# Nanobody mutations against a DUF559 domain-containing protein

The nanobody covers a patch of a DUF559 domain-containing protein where a beta strand lies among helices. Hydrophobic and aromatic side chains share this surface with several charged ones.

Target sequence: MENSKQLRKQMTPEEFRLWYLLRGRRFFGYKFRRQMPIGPYVADFACFKAKLIIELDGGQHQSKEKYDSRRTEFLHTNGWEVVRFWNNEFTSQEEEVLTVILQKLQSLMPSP

Starting nanobody (VHH, 125 residues): EVQLVESGGGVVQPGRSLRLSCAASGFTFSKYAMHWVRQAPGKGLEWIGNIGSRGLASYNPSLKSLVTISRDDSTNTLYLQMNSLRAEDTAIYYCARNSDPYLYYYLDTKGLAYWGKGTLVTVSS

The two are predicted to dock like this:
Amino acid sequence: MENSKQLRKQMTPEEFRLWYLLRGRRFFGYKFRRQMPIGPYVADFACFKAKLIIELDGGQHQSKEKYDSRRTEFLHTNGWEVVRFWNNEFTSQEEEVLTVILQKLQSLMPSP
Amino acid sequence: EVQLVESGGGVVQPGRSLRLSCAASGFTFSKYAMHWVRQAPGKGLEWIGNIGSRGLASYNPSLKSLVTISRDDSTNTLYLQMNSLRAEDTAIYYCARNSDPYLYYYLDTKGLAYWGKGTLVTVSS
């Protein structure tokens, strides 16, 4: 696993902040992985046991792959729930975004 | 053609409950996350919550325990149950569909490609 400085240099500020909050079971004991392979795709942040994927979206830097309906259908049919937030939504409403993530985790996996 | 038609609005006394419906047509309803959004007089849009294709709902934290979103894929209908209504819940209530199947965007109207005309809820004694 790359050290945290190298990972921070490779992430957007919003992704760095979210990973900081999720890593090491910091978020209510749930284990998240970053850049997790799922079939032919890579998930930005994933809790494998809950089968929850979290992605941040910059809008002006959108990847075509993230908007590919084949990707989202594949993830869904393999049991994954995909939740996306805009970068500015995350930065301006961080507590609300984290609360939604927790709601999803608790619905999918009531205890870590 | 995608159509969303809300119903169930009206005048209701404070403390009462109300269930809104949204009838959907023109797309595969079961593949899409559906959302409820409201707009109080003189205010901007406020996201209430959504419900994904698997029936899992998420809610605006500021509306804690006041609302429940459900869906019936056999009748292509989205529901919003509102309890203990207050004067500040007076608003036009809209249902909306995500742009893409199986995706969820929190608080974001950019990802909501199709909207109903809305149904007015007035909470007044």
């Amino acid at each position: 696993m790359e050290n945290s400085k190298q990972l921070r240099k490779q992430m957007t500020p919003e992704e760095f902040r979210l990973w900081y909050l999720l890593r090491g079971r910091r978020f209510f004991g749930y284990k998240f992985r970053r850049q997790m392979p799922i079939g032919p795709y890579v998930a930005d942040f994933a809790c494998f046991k809950a089968k929850l994927i979290i992605e941040l979206d910059g809008g002006q830097h959108q990847s075509k792959e993230k908007y590919d309906s084949r990707r989202t259908e594949f993830l869904h049919t393999n049991g994954w729930e995909v939740v996306r937030f805009w970068n500015n939504e995350f930065t301006s409403q961080e507590e609300e975004v984290l609360t939604v993530i927790l709601q999803k985790l608790q619905s999918l996996m009531p205890s870590p | 053609e995608v159509q969303l038609v809300e119903s169930g609005g009206g005048v209701v006394q404070p403390g009462r409950s109300l269930r809104l419906s949204c009838a959907a047509s023109g797309f595969t309803f079961s593949k899409y996350a559906m959302h409820w959004v409201r707009q109080a007089p003189g205010k901007g849009l406020e996201w209430i919550g959504n419900i994904g294709s698997r029936g899992l709902a998420s809610y605006n934290p500021s509306l804690k325990s006041l609302v429940t979103i459900s869906r019936d894929d056999s009748t292509n209908t989205l529901y919003l149950q509102m309890n203990s209504l207050r004067a500040e819940d007076t608003a036009i209530y809209y249902c909306a569909r995500n742009s893409d199947p199986y995706l969820y965007y929190y608080l974001d109207t950019k990802g909501l490609a199709y909207w109903g005309k809305g149904t007015l809820v007035t909470v007044s004694s």

On the target, the strand runs from E81 to W86, and the helices contribute residues such as T72, H76, V100 and K104. The binder meets them mainly with CDR2 and CDR3. Numbering is sequential along each chain, with no antibody scheme.

Nothing here is measured: structures and binding effects alike are computational predictions. Each step compares one mutation with the working design, meaning the best variant so far.

## Step 1: Y102→R

The predicted effect of Y102→R on binding is negative. This CDR3 tyrosine rests against T72, E73 and H76 on a target helix. Arginine might look like a partner for the target's E73, but the variant cannot be placed reliably, so its contacts are unknown. Plausibly the helix suits a flat ring better than a flexible, charged chain. Tyrosine stays.

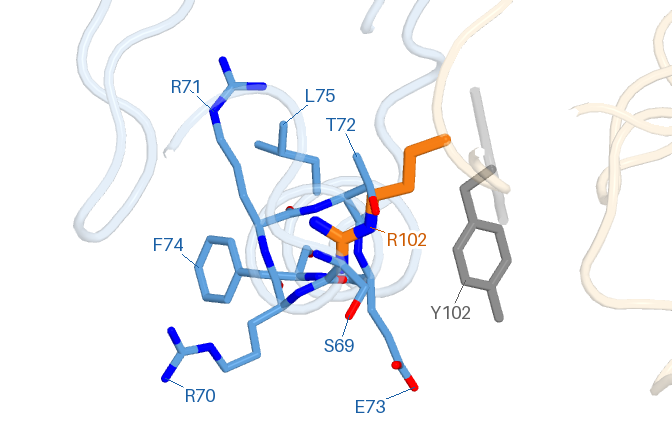
Y102→R laid onto the earlier pose near target T72 and E73, with the old side chain gray, the new one orange and target residues blue. Only one of the repeated predictions is pictured each time, with dashes for its possible hydrogen bonds; the text goes by what most predictions agree on, which may be fewer bonds.

## Step 2: Y102→S

Introduced into the binder, Y102→S gives a lower predicted affinity. Again there is no trustworthy bound arrangement to inspect. Serine is probably too short to cover target T72, E73 and H76 as the ring does, which suggests that arginine's charge is not the whole problem. The working design is unchanged.

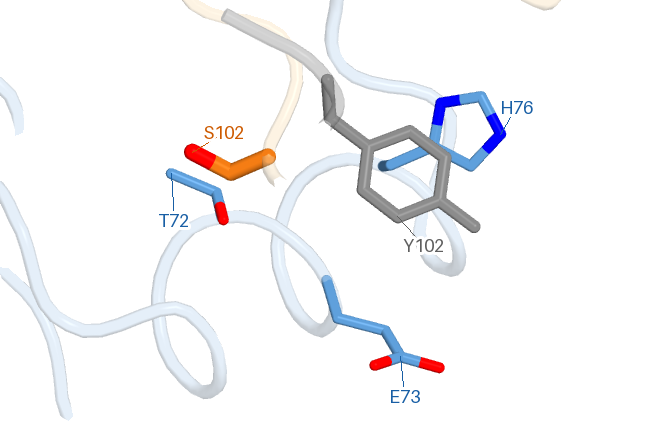
Y102→S laid onto the earlier pose, beside target T72, E73 and H76.

## Step 3: R54→D

R54→D is predicted to disfavor complex formation. This CDR2 arginine hydrogen-bonds to the backbone of target H76, lies against H76 and G79, and forms a salt bridge with E81. The variant's placement is uncertain, but aspartate has much less reach and would bring negative charge toward the target's glutamate. Arginine is kept.

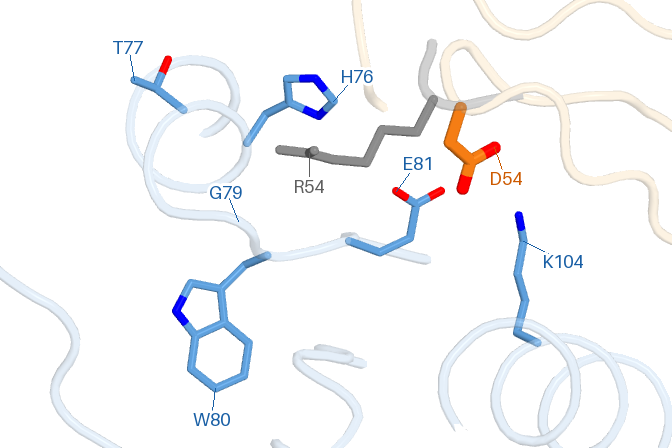
R54→D with target H76, G79, W80 and E81.

## Step 4: Y104→H

The computed effect of Y104→H on binding is about neutral. The CDR3 tyrosine hydrogen-bonds to target E81 and sits against E81 and V83. Histidine also offers a ring that can hydrogen-bond, so it may do a similar job, though the modelled complex is too uncertain to confirm that. With no clear gain, tyrosine stays.

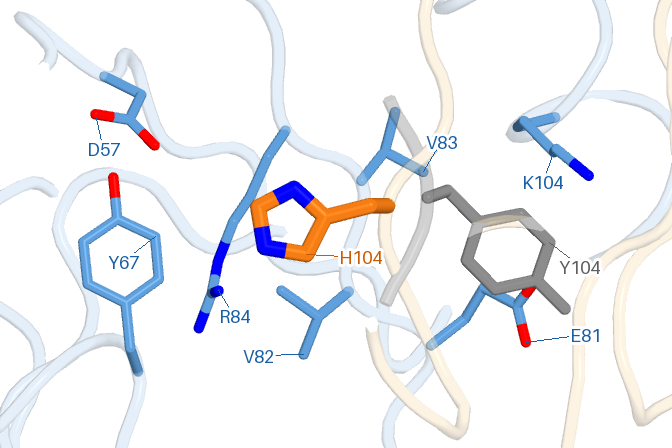
Y104→H alongside target E81, V82, V83 and R84.

## Step 5: R54→I

With R54→I in the binder, predicted affinity is compromised. The variant has no dependable bound structure. Since neutral isoleucine loses ground as aspartate does, charge repulsion cannot explain both results. More likely, both lack the length and hydrogen-bond donors that arginine uses around target H76. The mutation is dropped.

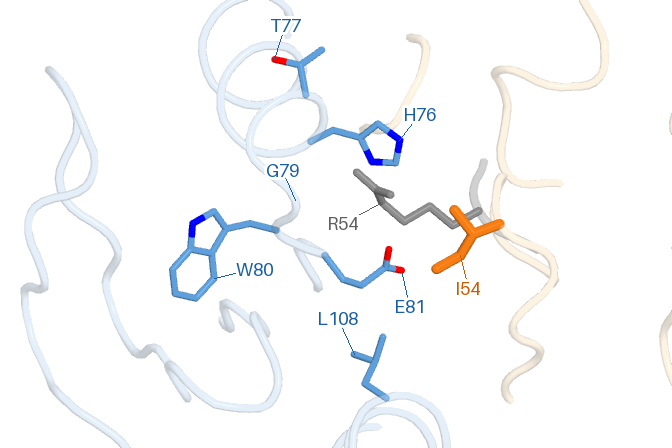
R54→I near target H76, G79, E81 and L108.

## Step 6: L103→V

L103→V is expected to favor complex formation. Leucine at this CDR3 position touches only target R84, whereas valine meets T72 and V82 as well. A shorter, beta-branched side chain may let the loop settle closer to the strand.

Nearby, binder Y105 gains contact with target D57, and binder Y106 reaches target V83 and hydrogen-bonds to K104. Binder S53 and S58 lose their hydrogen bonds to target H76 and K104, respectively. V103 joins the working design.

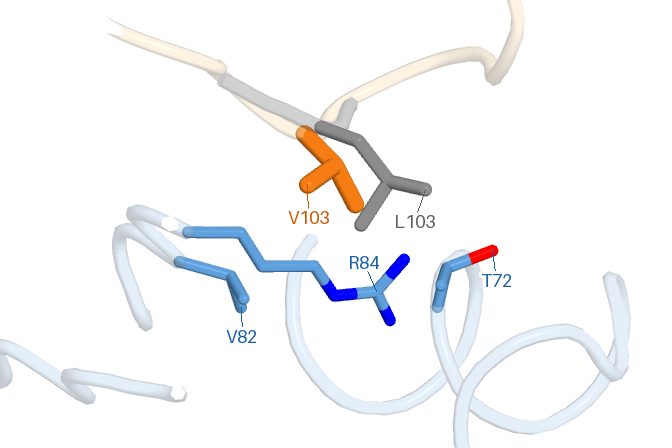
L103→V among target T72, V82 and R84.

## Step 7: D100→Y

D100→Y has a roughly neutral effect on predicted binding. The CDR3 aspartate only grazes target Y67 and R84, while tyrosine settles against Y67. That added contact brings no clear benefit, perhaps because it is peripheral. Aspartate remains.

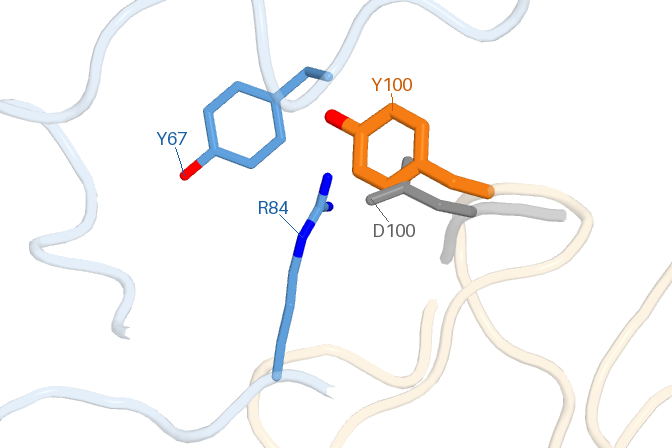
D100→Y beside target Y67 and R84.

## Step 8: V103→M

Introducing V103→M weakens the modelled affinity. Methionine keeps valine's contact with target R84 but gives up T72 and V82. Binder Y106 also loses its packing against target V83 and its hydrogen bond to K104. This resembles the leucine arrangement, supporting the idea that longer side chains hold the loop away. Valine stays.

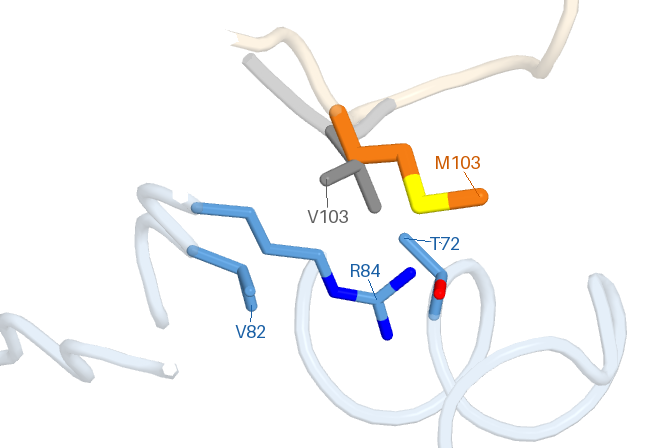
V103→M with target T72, V82 and R84.

## Step 9: Y102→K

Y102→K is predicted to disfavor complex formation strongly. In the working design the tyrosine lies against target E73 and H76, and with lysine no convincing bound position emerges. Lysine, arginine and serine all remove the aromatic face, the likeliest common cause, though the contacts do not explain why this loss is so large. Tyrosine is retained.

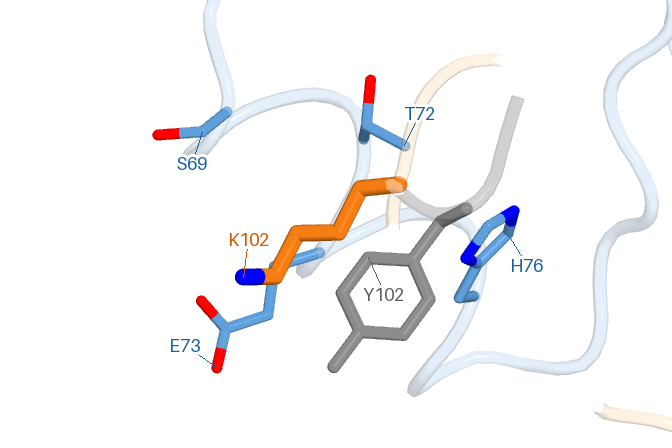
Y102→K near target S69, T72, E73 and H76.

## Step 10: D100→S

The effect of D100→S on computed binding is essentially neutral. Aspartate's glancing approach to target Y67 and R84 gives way to a serine with no persistent target contact. Acidic, aromatic and small polar residues all fare alike here, so the position seems to contribute little. The working design keeps D100.

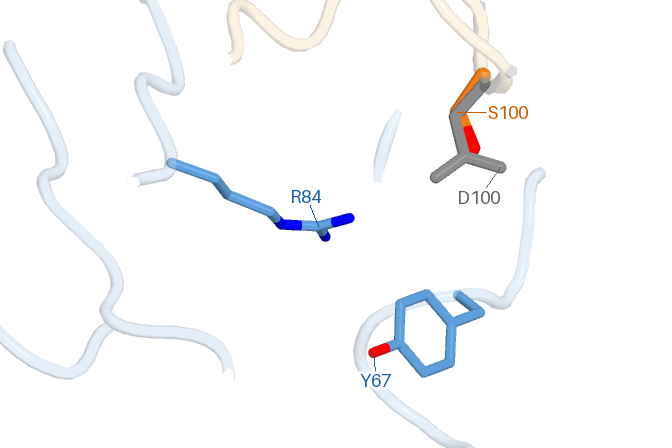
D100→S with target Y67 and R84.

## Step 11: Y106→G

Introduced into CDR3, Y106→G improves predicted affinity. The tyrosine looks useful, covering target V83, F85 and V100 and hydrogen-bonding to K104. Glycine instead makes a backbone-to-backbone hydrogen bond with target R84. A reasonable reading is that removing the ring lets the main chain approach the strand.

The rest of the interface adjusts. Binder framework residue W47 now meets target V100, and binder S58 rests against target Q103 and K104. Binder R54 loses its salt bridge to target E81, and binder L107 loses its packing and backbone hydrogen bond with target E89. G106 is carried forward.

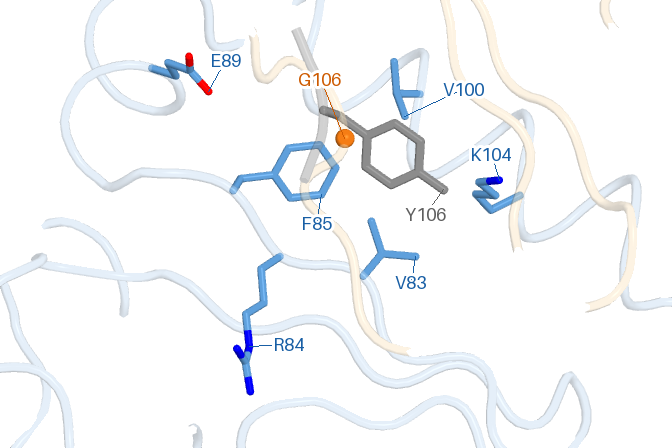
Y106→G among target V83, R84, F85, V100 and K104.

## Step 12: L56→V

L56→V likely favors complex formation, going by the prediction. This CDR2 position keeps its backbone hydrogen bond to target K104 and its contact with L108, and valine adds packing against E81 and K104. Binder N50 and S58 gain hydrogen bonds to target K104, while binder L107 regains contact with target E89. The compact side chain seems to let CDR2 close around the lysine. V56 enters the working design.

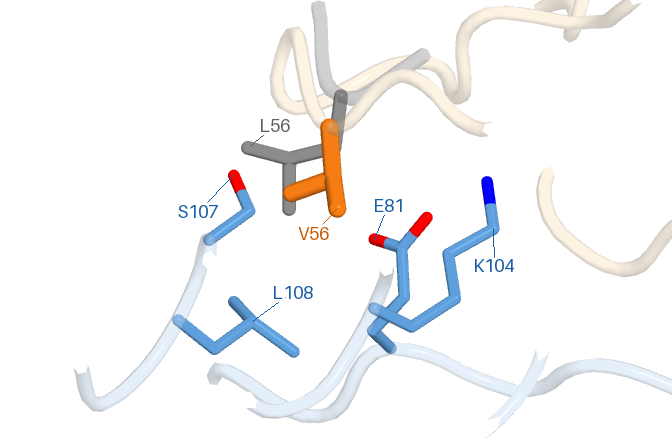
L56→V beside target E81, K104, S107 and L108.

## Step 13: L107→P

The predicted effect of L107→P on binding is strongly negative. The CDR3 leucine spans target F85, E89, E96, V97 and V100, of which proline reaches only F85 and E89. Proline also restricts the backbone, which may explain the wider losses: binder V56 and Y105 part from target E81 and F85, respectively, and binder D108 loses its hydrogen bond to target W86.

Salt bridges form from binder R54 to target E81 and from binder D100 to target R84, and binder D108 gains packing with target E89, but these do not compensate. Leucine stays.

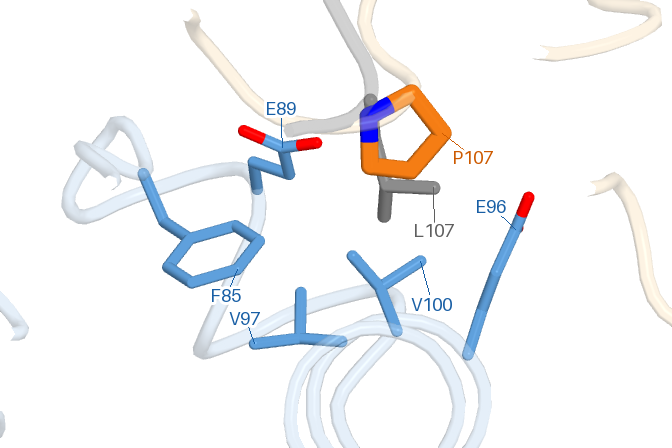
L107→P with target F85, E89, E96, V97 and V100.

## Step 14: G52→M

With G52→M in CDR2, predicted affinity falls sharply. Glycine scarcely reaches target E81, whereas methionine lies against E81 and K104, and binder R54 regains its salt bridge to E81. However, binder V56 loses its packing and Y104 its hydrogen bond with that same glutamate, and binder S58 comes away from target Q103. The added bulk probably displaces well-fitted neighbors. Glycine is kept.

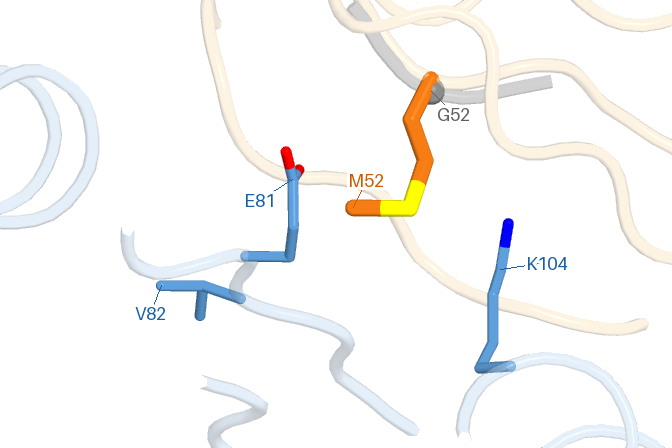
G52→M near target E81, V82 and K104.

## Step 15: D108→G

D108→G is computed to favor complex formation. The CDR3 aspartate touches and hydrogen-bonds to target W86, and its backbone hydrogen-bonds to target E89, but its negative charge sits close to that glutamate. Glycine only brushes E89.

Binder K110 now rests against target W86 and makes a backbone hydrogen bond to it, while binder L107 loses contact with target E89. Relief of charge repulsion, with the tryptophan still engaged, plausibly accounts for the gain. G108 is carried forward.

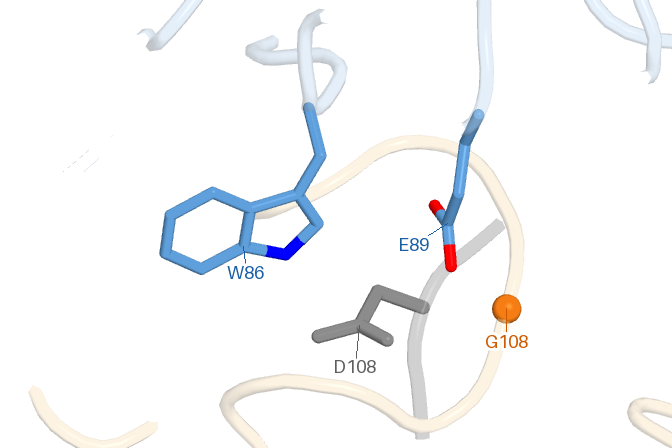
D108→G beside target W86 and E89.

## Step 16: K110→R

The modelled effect of K110→R on binding is about neutral. Arginine at this CDR3 position preserves lysine's packing and backbone hydrogen bond with target W86 and adds a hydrogen bond to target N88. That bond may simply replace one made with water. Lysine stays.

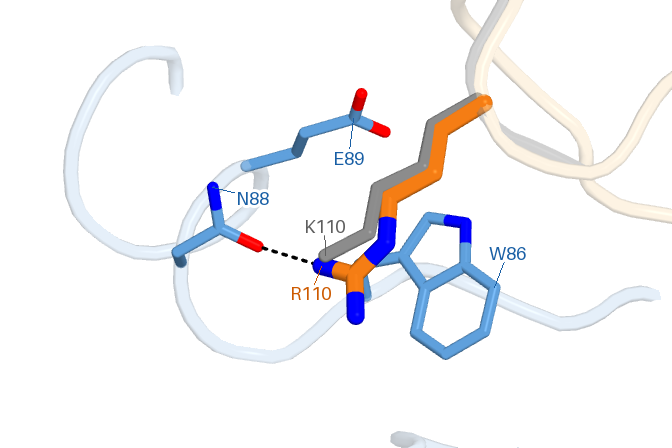
K110→R with target W86, N88 and E89.

## The design with L56→V, L103→V, Y106→G and D108→G

The best design overall carries these four mutations. It is predicted to bind far better than the starting nanobody, and its interface is modelled with confidence.

Final sequence: EVQLVESGGGVVQPGRSLRLSCAASGFTFSKYAMHWVRQAPGKGLEWIGNIGSRGVASYNPSLKSLVTISRDDSTNTLYLQMNSLRAEDTAIYYCARNSDPYVYYGLGTKGLAYWGKGTLVTVSS

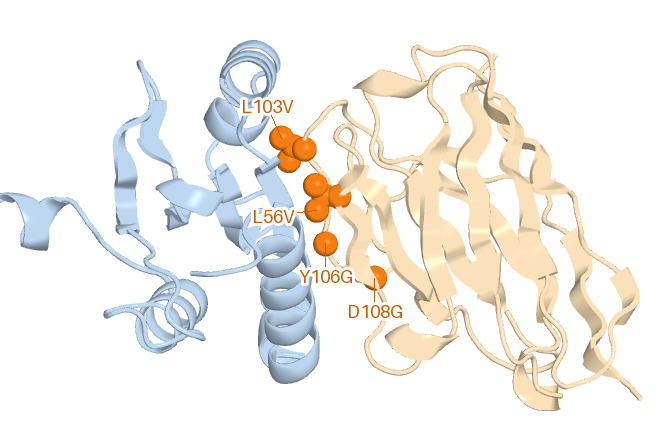
The whole final complex, with the target pale blue, the binder pale orange and the side chains that differ from the start as orange spheres.

## What this target wants from a binder

The predictions favor a CDR3 that lies close along the target's strand, with binder Y104 and G106 making main-chain hydrogen bonds there. That arrangement goes with compact valine at 103 and glycine at 106. On either side, they favor tyrosine at 102 against target E73 and H76, and leucine at 107 against target F85, E96 and V97. Binder Y105 also contacts target D57 and R84 through W86, though no substitution tests it.

In CDR2, the preferred residues are glycine at 52, valine at 56 beside target K104, and arginine at 54. The arginine's value probably lies in its reach and hydrogen bonding around target H76, since the best design does without the E81 salt bridge.

Binder position 100 appears permissive, histidine is tolerated at 104 in the starting design, and lysine or arginine at 110 can cover target W86. The predictions argue against removing the ring at 102, shortening 54, adding bulk at 52, or using larger side chains at 56, 103 or 106. They also disfavor proline at 107 and aspartate at 108, next to the target's E89.